# Mutational analysis of a minibinder against a prolactin-inducible protein homolog

The target was the prolactin-inducible protein homolog from Muroidea.

Target sequence: MQGLSFTSTAATFFLVLCLQLGINEGQDNETIPQPLLFQLNVPSTPDENQEVDMSLTLQTQYKECLVVKAYLISNTPVDGGFNYIQTRCICNDHPTTLYWTFVVTQTLTFRIMVDIVKDKGICPNNVAVVPISGNRYFTDRTVYVN

Starting binder sequence: MIEETIKGYRFEFWRNGEGALVFAFPANEPSSPNTAYGDFEVDDYDMTPEEREAAMEEFIAEYEAALAEAA

Computed backbone of the complex, before any changes:
């Protein structure tokens, strides 16, 4: 949904974009809340069964619910649980933890993706909101194999 | 992951199944959700260099057209 966020008028677009960029780039200097808080736990090496158990804890900063799509992408092919796509309703009442278990037999660099989406049927009565911006988050991790 | 820079845009091609999820960033900034211009999908991660260039040019054309419309 690239480009659609830029369909605003030029004046409105510049003000929103400049404020958005300043807010995002100055996150350390300003306390403007993002829609989601993350806590990610990824081991740096696989266990004795060549498996990684990772978790992602999500907490909304909004009073409304958010529909979140979480998934992993990689530099090399990975089979099995790595490809598990999780779509969840995240509401303000407590944090939600998502889990992945997958096999790693060679050093893997991957990107954890968290998208706020407008999918229906996920939250009760479709009560979730979609923020105007800040709908895509990612971070990268590496699992090392000798 | 394959990284390519063209016309001041830096693209990252990440495997997603048999295809790729591709991210576009400013050439001289770190990869982050806050700096990304956008993203798109391609059907085959193992495409030729010519196919990669075509996909990148298509994104640039669409992105710049969107900027021009907003201006």
């Amino acid at each position: 949904m690239q480009g659609l966020s830029f369909t605003s008028t030029a004046a409105t677009f510049f003000l929103v974009l400049c404020l958005q960029l300043g807010i995002n780039e100055g996150q350390d200097n300003e306390t403007i809340p993002q829609p989601l808080l993350f806590q990610l736990n990824v081991p740096s090496t696989p266990d004795e069964n060549q498996e990684v158990d990772m978790s992602l804890t999500l907490q909304t900063q909004y009073k409304e619910c958010l529909v979140v799509k979480a998934y992993l992408i990689s530099n090399t092919p990975v089979d099995g649980g790595f490809n598990y796509i999780q779509t969840r309703c995240i509401c303000n009442d407590h944090p939600t933890t998502l889990y992945w278990t997958f096999v790693v037999t060679q050093t893997l660099t991957f990107r954890i993706m968290v998208d706020i989406v407008k999918d229906k049927g996920i939250c009760p009565n479709n009560v979730a909101v979609v923020p105007i911006s800040g709908n895509r988050y990612f971070t990268d991790r590496t699992v090392y194999v000798n | 992951m394959i990284e390519e820079t063209i016309k001041g845009y830096r693209f990252e091609f990440w495997r997603n199944g048999e295809g790729a999820l591709v991210f576009a960033f400013p050439a001289n900034e770190p990869s982050s959700p806050n700096t990304a211009y956008g993203d798109f999908e391609v059907d085959d991660y193992d495409m030729t260099p010519e196919e990669r260039e075509a996909a990148m040019e298509e994104f640039i054309a669409e992105y710049e057209a969107a900027l021009a419309e907003a201006a």

Nothing was tested experimentally; all structures and effects on binding were computed.

## Design 1: Y45V + E62R

In the starting binder, loop residue Tyr45 grazed target Asn75, and helical Glu62 had no stable target contact. Replacing them with valine and arginine was predicted to be neutral, and the starting binder remained the parent. The binder shifted, Val45 made no steady contact, and Arg62 lay against target Phe13. The changes may have been minor or may have offset each other.

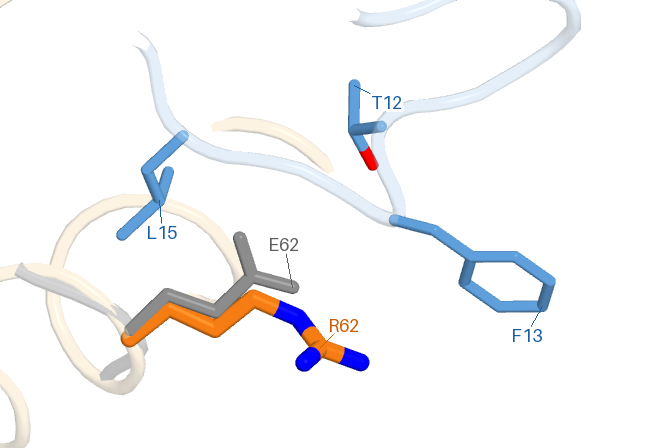
E62R near target Thr12, Phe13 and Leu15, with the parent superposed on the new pose (in close-ups, old side chains are gray, new ones orange and target residues blue). Here and below, any dashes link polar atoms that lie close in one sampled model; the text counts only contacts that most of the models share.

## Design 2: D39M + L67F

Binder Asp39, on strand 4, formed a salt bridge with target Arg136, whereas helical Leu67 did not engage the target. Predicted affinity fell with methionine and phenylalanine at these positions. In an altered pose, Met39 still rested on Arg136 but could not pair with its charge, a plausible cause of the loss. Phe67 added no contact.

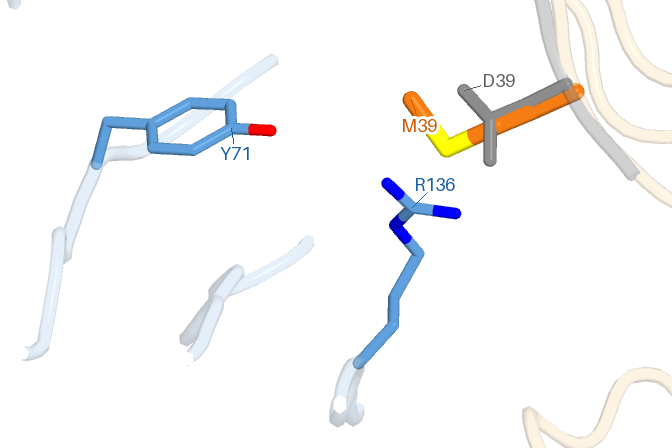
D39M beside target Tyr71 and Arg136.

## Design 3: M1R + E12D

Arginine replaced binder Met1, which packed against target Asn75, and aspartate replaced Glu12 of strand 2, which paired with target Arg111. The design was far inferior by the score. Asp12 kept the salt bridge, but Arg1 only brushed Asn75. The binder moved, losing Trp14 packing against target Thr109 and the backbone hydrogen bond from Arg15 to target Ser74. The shorter acid may have pulled strand 2 out of place, although its effect was not isolated.

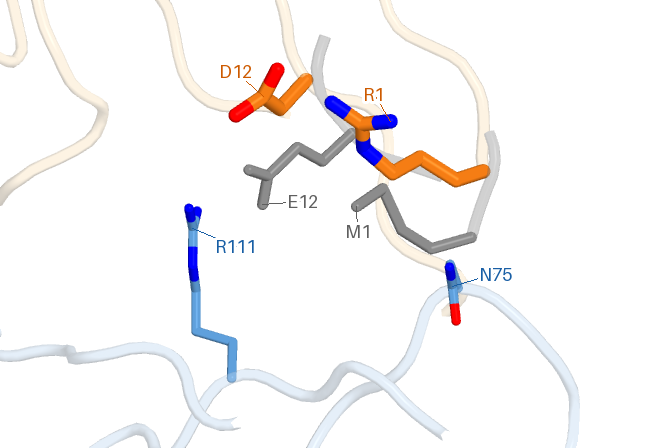
M1R and E12D with target Asn75 and Arg111.

## Design 4: W14E + N16F

Both mutations lay on strand 2. Binder Trp14 covered target Ile73, Ser74, Thr109, Phe110, Arg111 and Asp140, and binder Asn16 also touched Ile73. The pair was predicted to destabilize the complex severely. No reliable binding pose emerged, so new contacts could not be assigned. Exchanging a broad indole for a small, charged group probably removed an anchor, and the bulkier Phe16 may have contributed.

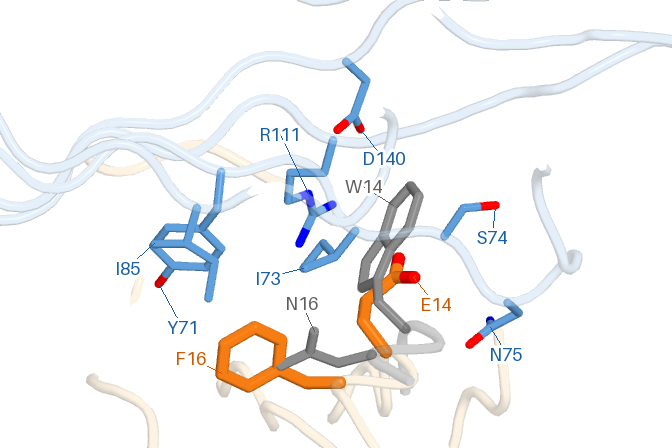
W14E and N16F among target Tyr71, Ile73, Ser74, Arg111 and Asp140.

## Design 5: M1F + Y63G

Binder Met1, in contact with target Asn75, became phenylalanine, and helical Tyr63, which had no steady target partner, became glycine. Predicted affinity fell sharply. In the shifted complex, Phe1 only grazed Asn75 and Gly63 skimmed target Ala10 and Phe14, although binder Leu67 gained packing against Phe14. Because glycine favors helices poorly and lacks a side chain, the binder's own fold may have suffered.

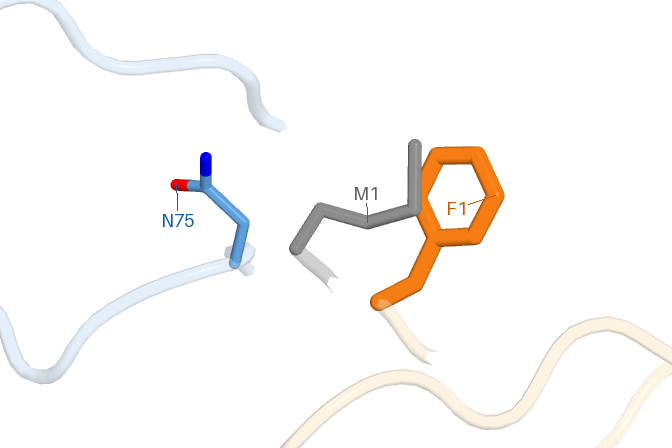
M1F next to target Asn75.

## Design 6: E29V + S31P

Valine and proline were placed in a binder loop where Glu29 had no lasting target contact and Ser31 lightly touched target Arg111 and Phe138. The mutations were predicted to be deleterious. Neither new residue engaged the target, the pose changed, and binder Pro33 came away from target Tyr137. These more constrained residues may have reshaped the loop that presented Pro33.

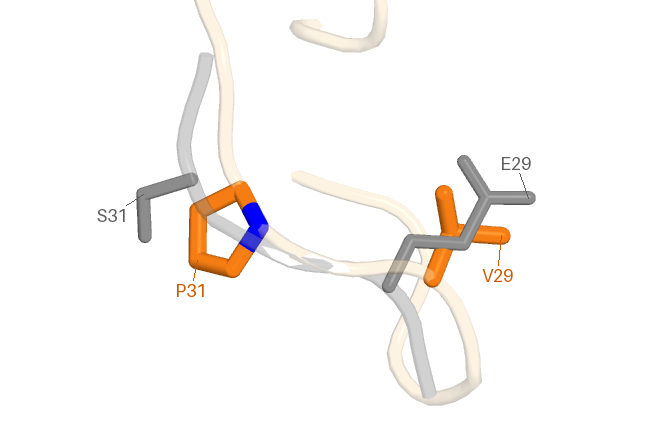
S31P and E29V, with the parent superposed on the new pose and no target residue near enough to draw.

## Design 7: N34T + F40L

Threonine replaced binder loop residue Asn34, which brushed target Leu21 and Asn24, and leucine replaced Phe40 of strand 4, which lacked a stable target contact. The design was superior by the score and became the parent.

Thr34 only grazed target Gln20, but Leu40 packed against target Thr9. As the pose shifted, Phe59 and Tyr63 of the binder helix reached target Phe13 and Leu17, respectively. The gain probably reflected a better fit against the target's hydrophobic N-terminal segment, though neither mutation was examined alone.

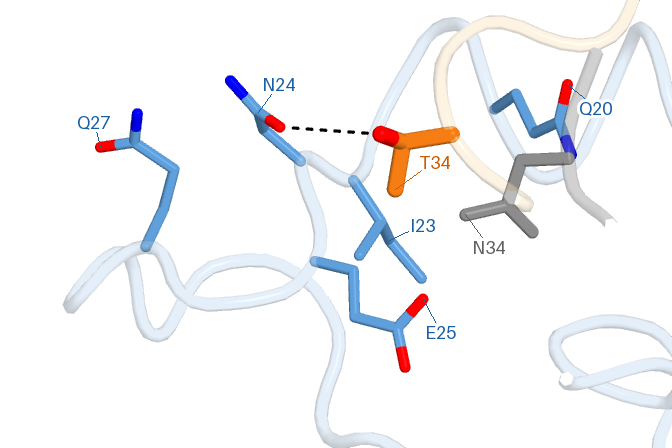
N34T near target Gln20, Ile23, Asn24, Glu25 and Gln27.

## Design 8: E12D + Y63E

In the new parent, Glu12 paired with target Arg111, and Tyr63 lay against target Phe13 and Leu17. Changing them to aspartate and glutamate was expected to reduce affinity greatly. The salt bridge again survived, but the binder moved, Glu63 made no steady contact, and binder Phe59 lost Phe13. A carboxylate was probably a poor match for this nonpolar surface, and the shorter Asp12 may have added to the cost.

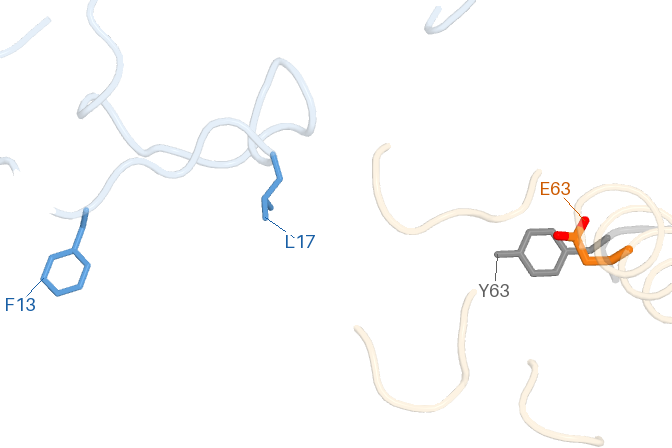
Y63E with target Phe13 and Leu17.

## Design 9: L21E + A55L

Binder Leu21, on strand 3, packed against target Ile73 and Met113, while helical Ala55 had no regular partner. With glutamate and leucine in their places, predicted affinity rose, and both mutations were carried forward.

Glu21 packed against and hydrogen-bonded to target Tyr71 and formed a salt bridge with target Arg136. Leu55 reached target Phe6. Unlike position 63, position 21 had a hydroxyl and a positive charge within reach, which likely compensated for placing an acid at the interface. The added nonpolar contact from Leu55 may also have helped.

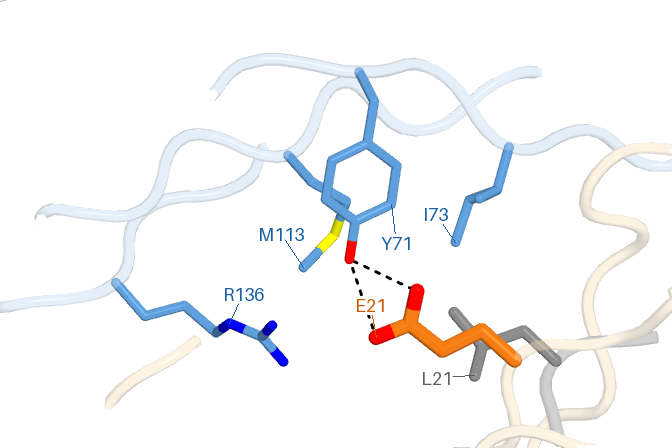
L21E among target Tyr71, Ile73, Met113 and Arg136.

## Design 10: V42F + E58L

Phenylalanine replaced Val42 of strand 4, which rested on target Phe6, and leucine replaced helical Glu58, which only skimmed that residue. The design was inferior by the score. Yet Phe42 contacted target Phe6, Thr9 and Phe13, Leu58 also met Phe13, and binder Phe59 gained target Leu17. The broader hydrophobic contact did not explain the loss.

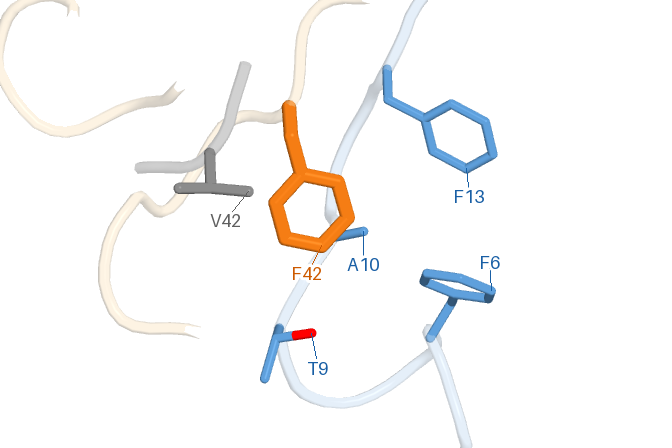
V42F with target Phe6, Thr9, Ala10 and Phe13.

## Design 11: V42I + F59L

Binder Val42 and Phe59, which packed against target Phe6 and Phe13, respectively, became isoleucine and leucine. This was predicted to be strongly deleterious. Ile42 lost Phe6 and Leu59 scarcely reached Phe13, although the shifted binder gained packing from Asp39 to target Arg136 and from Leu40 to target Thr9. Leucine may have been unable to replace the aromatic contact, and position 42 may have had little room for anything larger than valine.

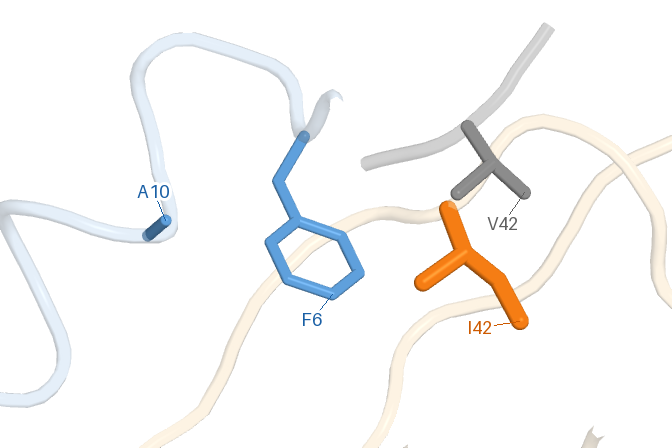
V42I beside target Phe6 and Ala10.

## Design 12: R15F + F23M

On strand 2, binder Arg15 made a backbone hydrogen bond with target Ser74 and touched target Pro77. On strand 3, Phe23 covered target Ile73, Arg111, Met113 and Phe138. Substituting phenylalanine and methionine, respectively, was expected to enhance affinity, and this design became the parent.

Phe15 kept the backbone bond and spread across target Ser74, Asn75, Thr76 and Pro77. Met23 retained the old contacts except Ile73, which binder Glu21 picked up, while binder Trp14 lost target Asp140. Broader packing against the target loop was a plausible source of the gain, although the mutations were not separated.

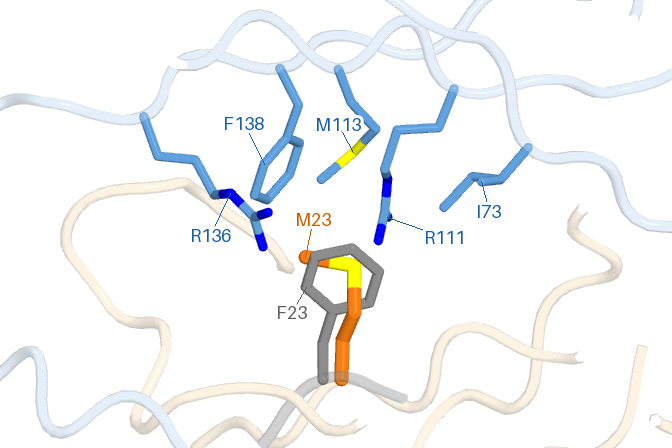
F23M among target Ile73, Arg111, Met113, Arg136 and Phe138.

## Design 13: F25Y + E41D

Tyrosine replaced Phe25 of strand 3, which packed against target Phe138. Aspartate replaced Glu41 of strand 4, which lightly touched target Ala10, Ala11, Thr12 and Tyr71. Predicted affinity fell steeply. In a changed pose, Tyr25 hydrogen-bonded to target Arg111 but left Phe138, and Asp41 grazed only Thr12. The new hydroxyl may have drawn the ring away from a more valuable aromatic contact.

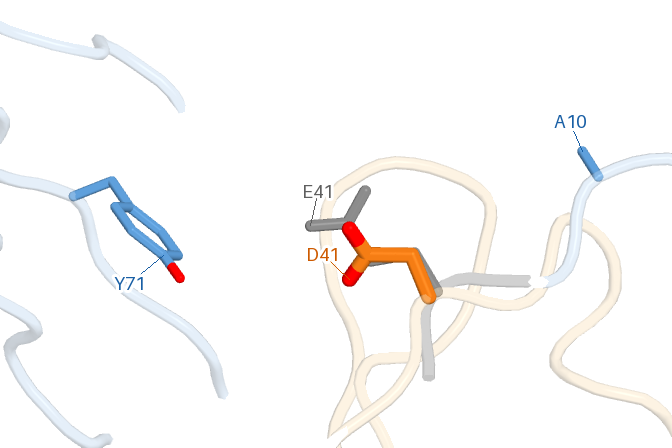
E41D near target Ala10 and Tyr71.

## Design 14: M23F + A36E

Binder Met23, which contacted target Arg111, Met113 and Phe138, reverted to phenylalanine, and loop residue Ala36, with no stable target contact, became glutamate. The combination was predicted to be neutral, and the parent was retained. Phe23 packed against target Ile73 and Met113, and Glu36 paired with target Arg136. Binder Trp14 regained target Asp140, while binder Glu21 lost Ile73. Position 23 seemed to accept either hydrophobic residue, unless the new salt bridge masked a cost.

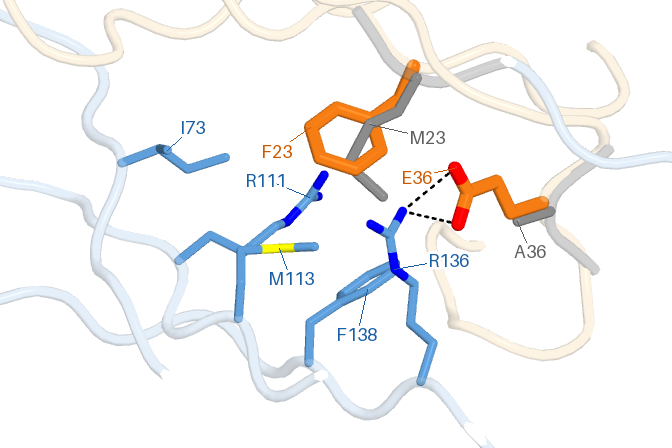
M23F and A36E with target Ile73, Arg111, Met113, Arg136 and Phe138.

## Design 15: M1F + F15K

In the parent, Met1 packed against target Asn75 and shared a backbone hydrogen bond with it, while Phe15 lay along target Ser74 through Pro77. With phenylalanine at position 1 and lysine at 15, the design was far inferior by the score. The pose shifted and binder Trp14 regained target Asp140. Phe1 preserved the Asn75 interactions, whereas Lys15 kept the backbone bond to Ser74 but packed only against Pro77. This resembled the earlier Arg15 and suggested that the ring at position 15 mattered.

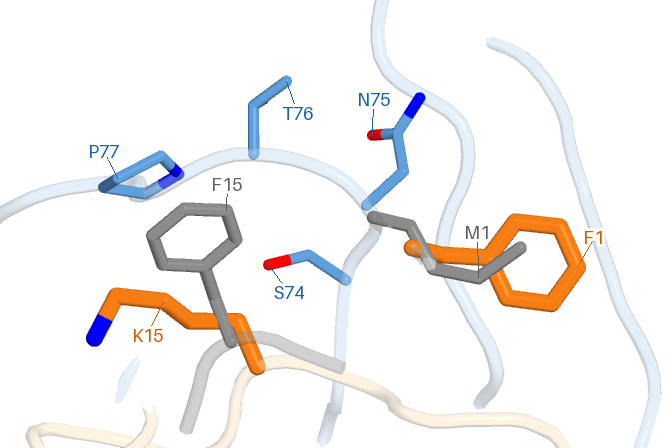
F15K and M1F along target Ser74, Asn75, Thr76 and Pro77.

## Design 16: G17P + A66S

Proline replaced binder loop residue Gly17, which brushed target Asn83, and serine replaced helical Ala66, which had no steady partner. The pair was predicted to destabilize the complex markedly. Pro17 packed against Asn83 and Ser66 skimmed target Leu17, but the binder moved and its Met23 lost target Phe138. The turn after strand 2 may have required backbone angles unavailable to proline.

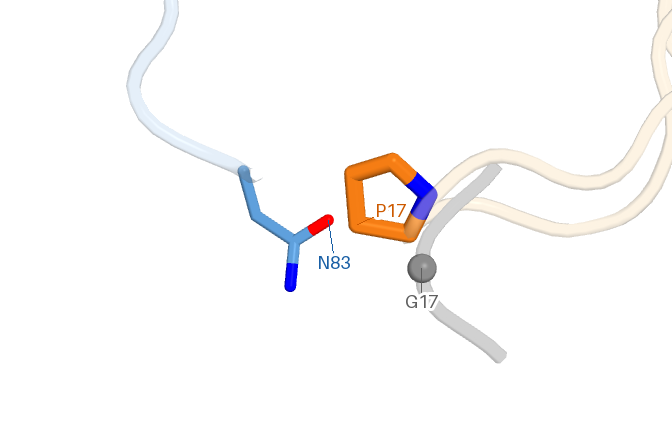
G17P next to target Asn83.

## Design 17: E12F + D43Y

Aromatic residues replaced binder Glu12, the salt-bridge partner of target Arg111, and loop residue Asp43, which rested against target Ala10. The change was expected to reduce affinity substantially, and the binder could not be placed with confidence. Loss of the charge pair was a likely factor, although crowding by Tyr43 could not be excluded.

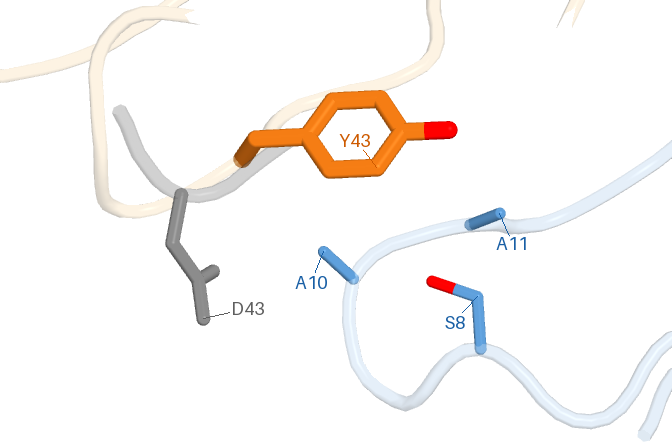
D43Y near target Ser8, Ala10 and Ala11, with the variant superposed on the parent's pose.

## Design 18: E62P + A70M

In the binder helix, proline replaced Glu62, which grazed target Phe13, and methionine replaced Ala70, which had no lasting target contact. Predicted affinity fell greatly. The pose shifted, and neither new residue engaged the target. Since arginine had been tolerated at position 62 in Design 1, distortion of the helix by proline seemed a likelier cause than loss of the acid.

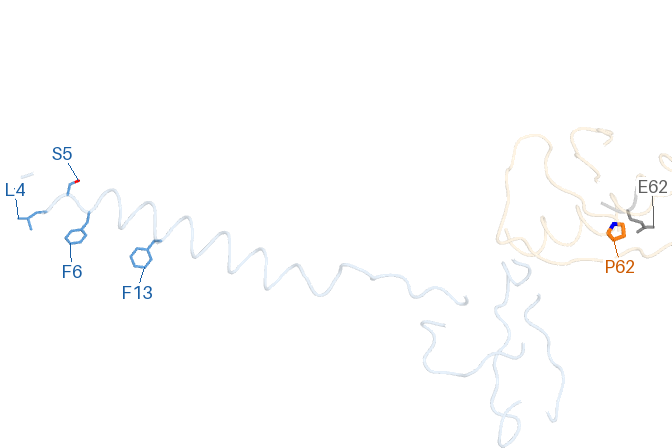
E62P near target Leu4, Ser5, Phe6 and Phe13.

## Final design: R15F + L21E + F23M + N34T + F40L + A55L

Design 12, which also carried the mutations of Designs 7 and 9, was the best overall. It was far superior to the starting binder by the score, and its interface was predicted with confidence.

Final binder sequence: MIEETIKGYRFEFWFNGEGAEVMAFPANEPSSPTTAYGDLEVDDYDMTPEEREALMEEFIAEYEAALAEAA

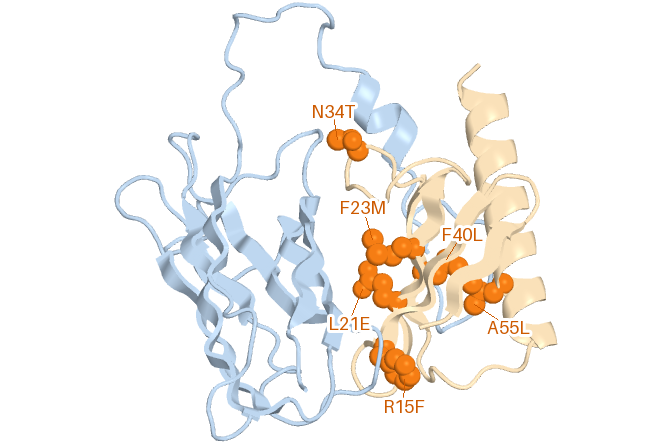
The final complex, with the target in pale blue, the binder in pale orange and side chains that differ from the start as orange spheres.

## Features favored by the predictions

The predictions favored a hydrophobic center on binder strands 2 and 3. It comprised tryptophan at position 14 over target Ile73 and Thr109 through Arg111, phenylalanine at 15 along target Ser74 through Pro77, methionine or phenylalanine at 23 against target Met113, and phenylalanine at 25 against target Phe138. Binder Asn16 and Pro33 extended this surface, and the backbones of binder Met1 and Phe15 hydrogen-bonded to target Asn75 and Ser74.

Acids were favored where they could reach target arginines: binder Glu12 for Arg111, and binder Glu21 and Asp39 for Arg136. Toward the target's N-terminal segment, the preferred designs carried Leu40, Val42, Leu55, Phe59 and Tyr63, although these contacts varied and only Leu40 and Phe59 among them engaged steadily in the final model.

Because mutations came in pairs, these individual preferences remained inferences. The predictions disfavored designs that shortened or removed the acid at 12, neutralized 39, placed charge at 14, 15 or 63, replaced Met1, Phe25 or Phe59, or enlarged Val42. They also disfavored proline at 17, 31 or 62 and glycine at 63, where the backbone was probably disturbed despite little direct contact with the target.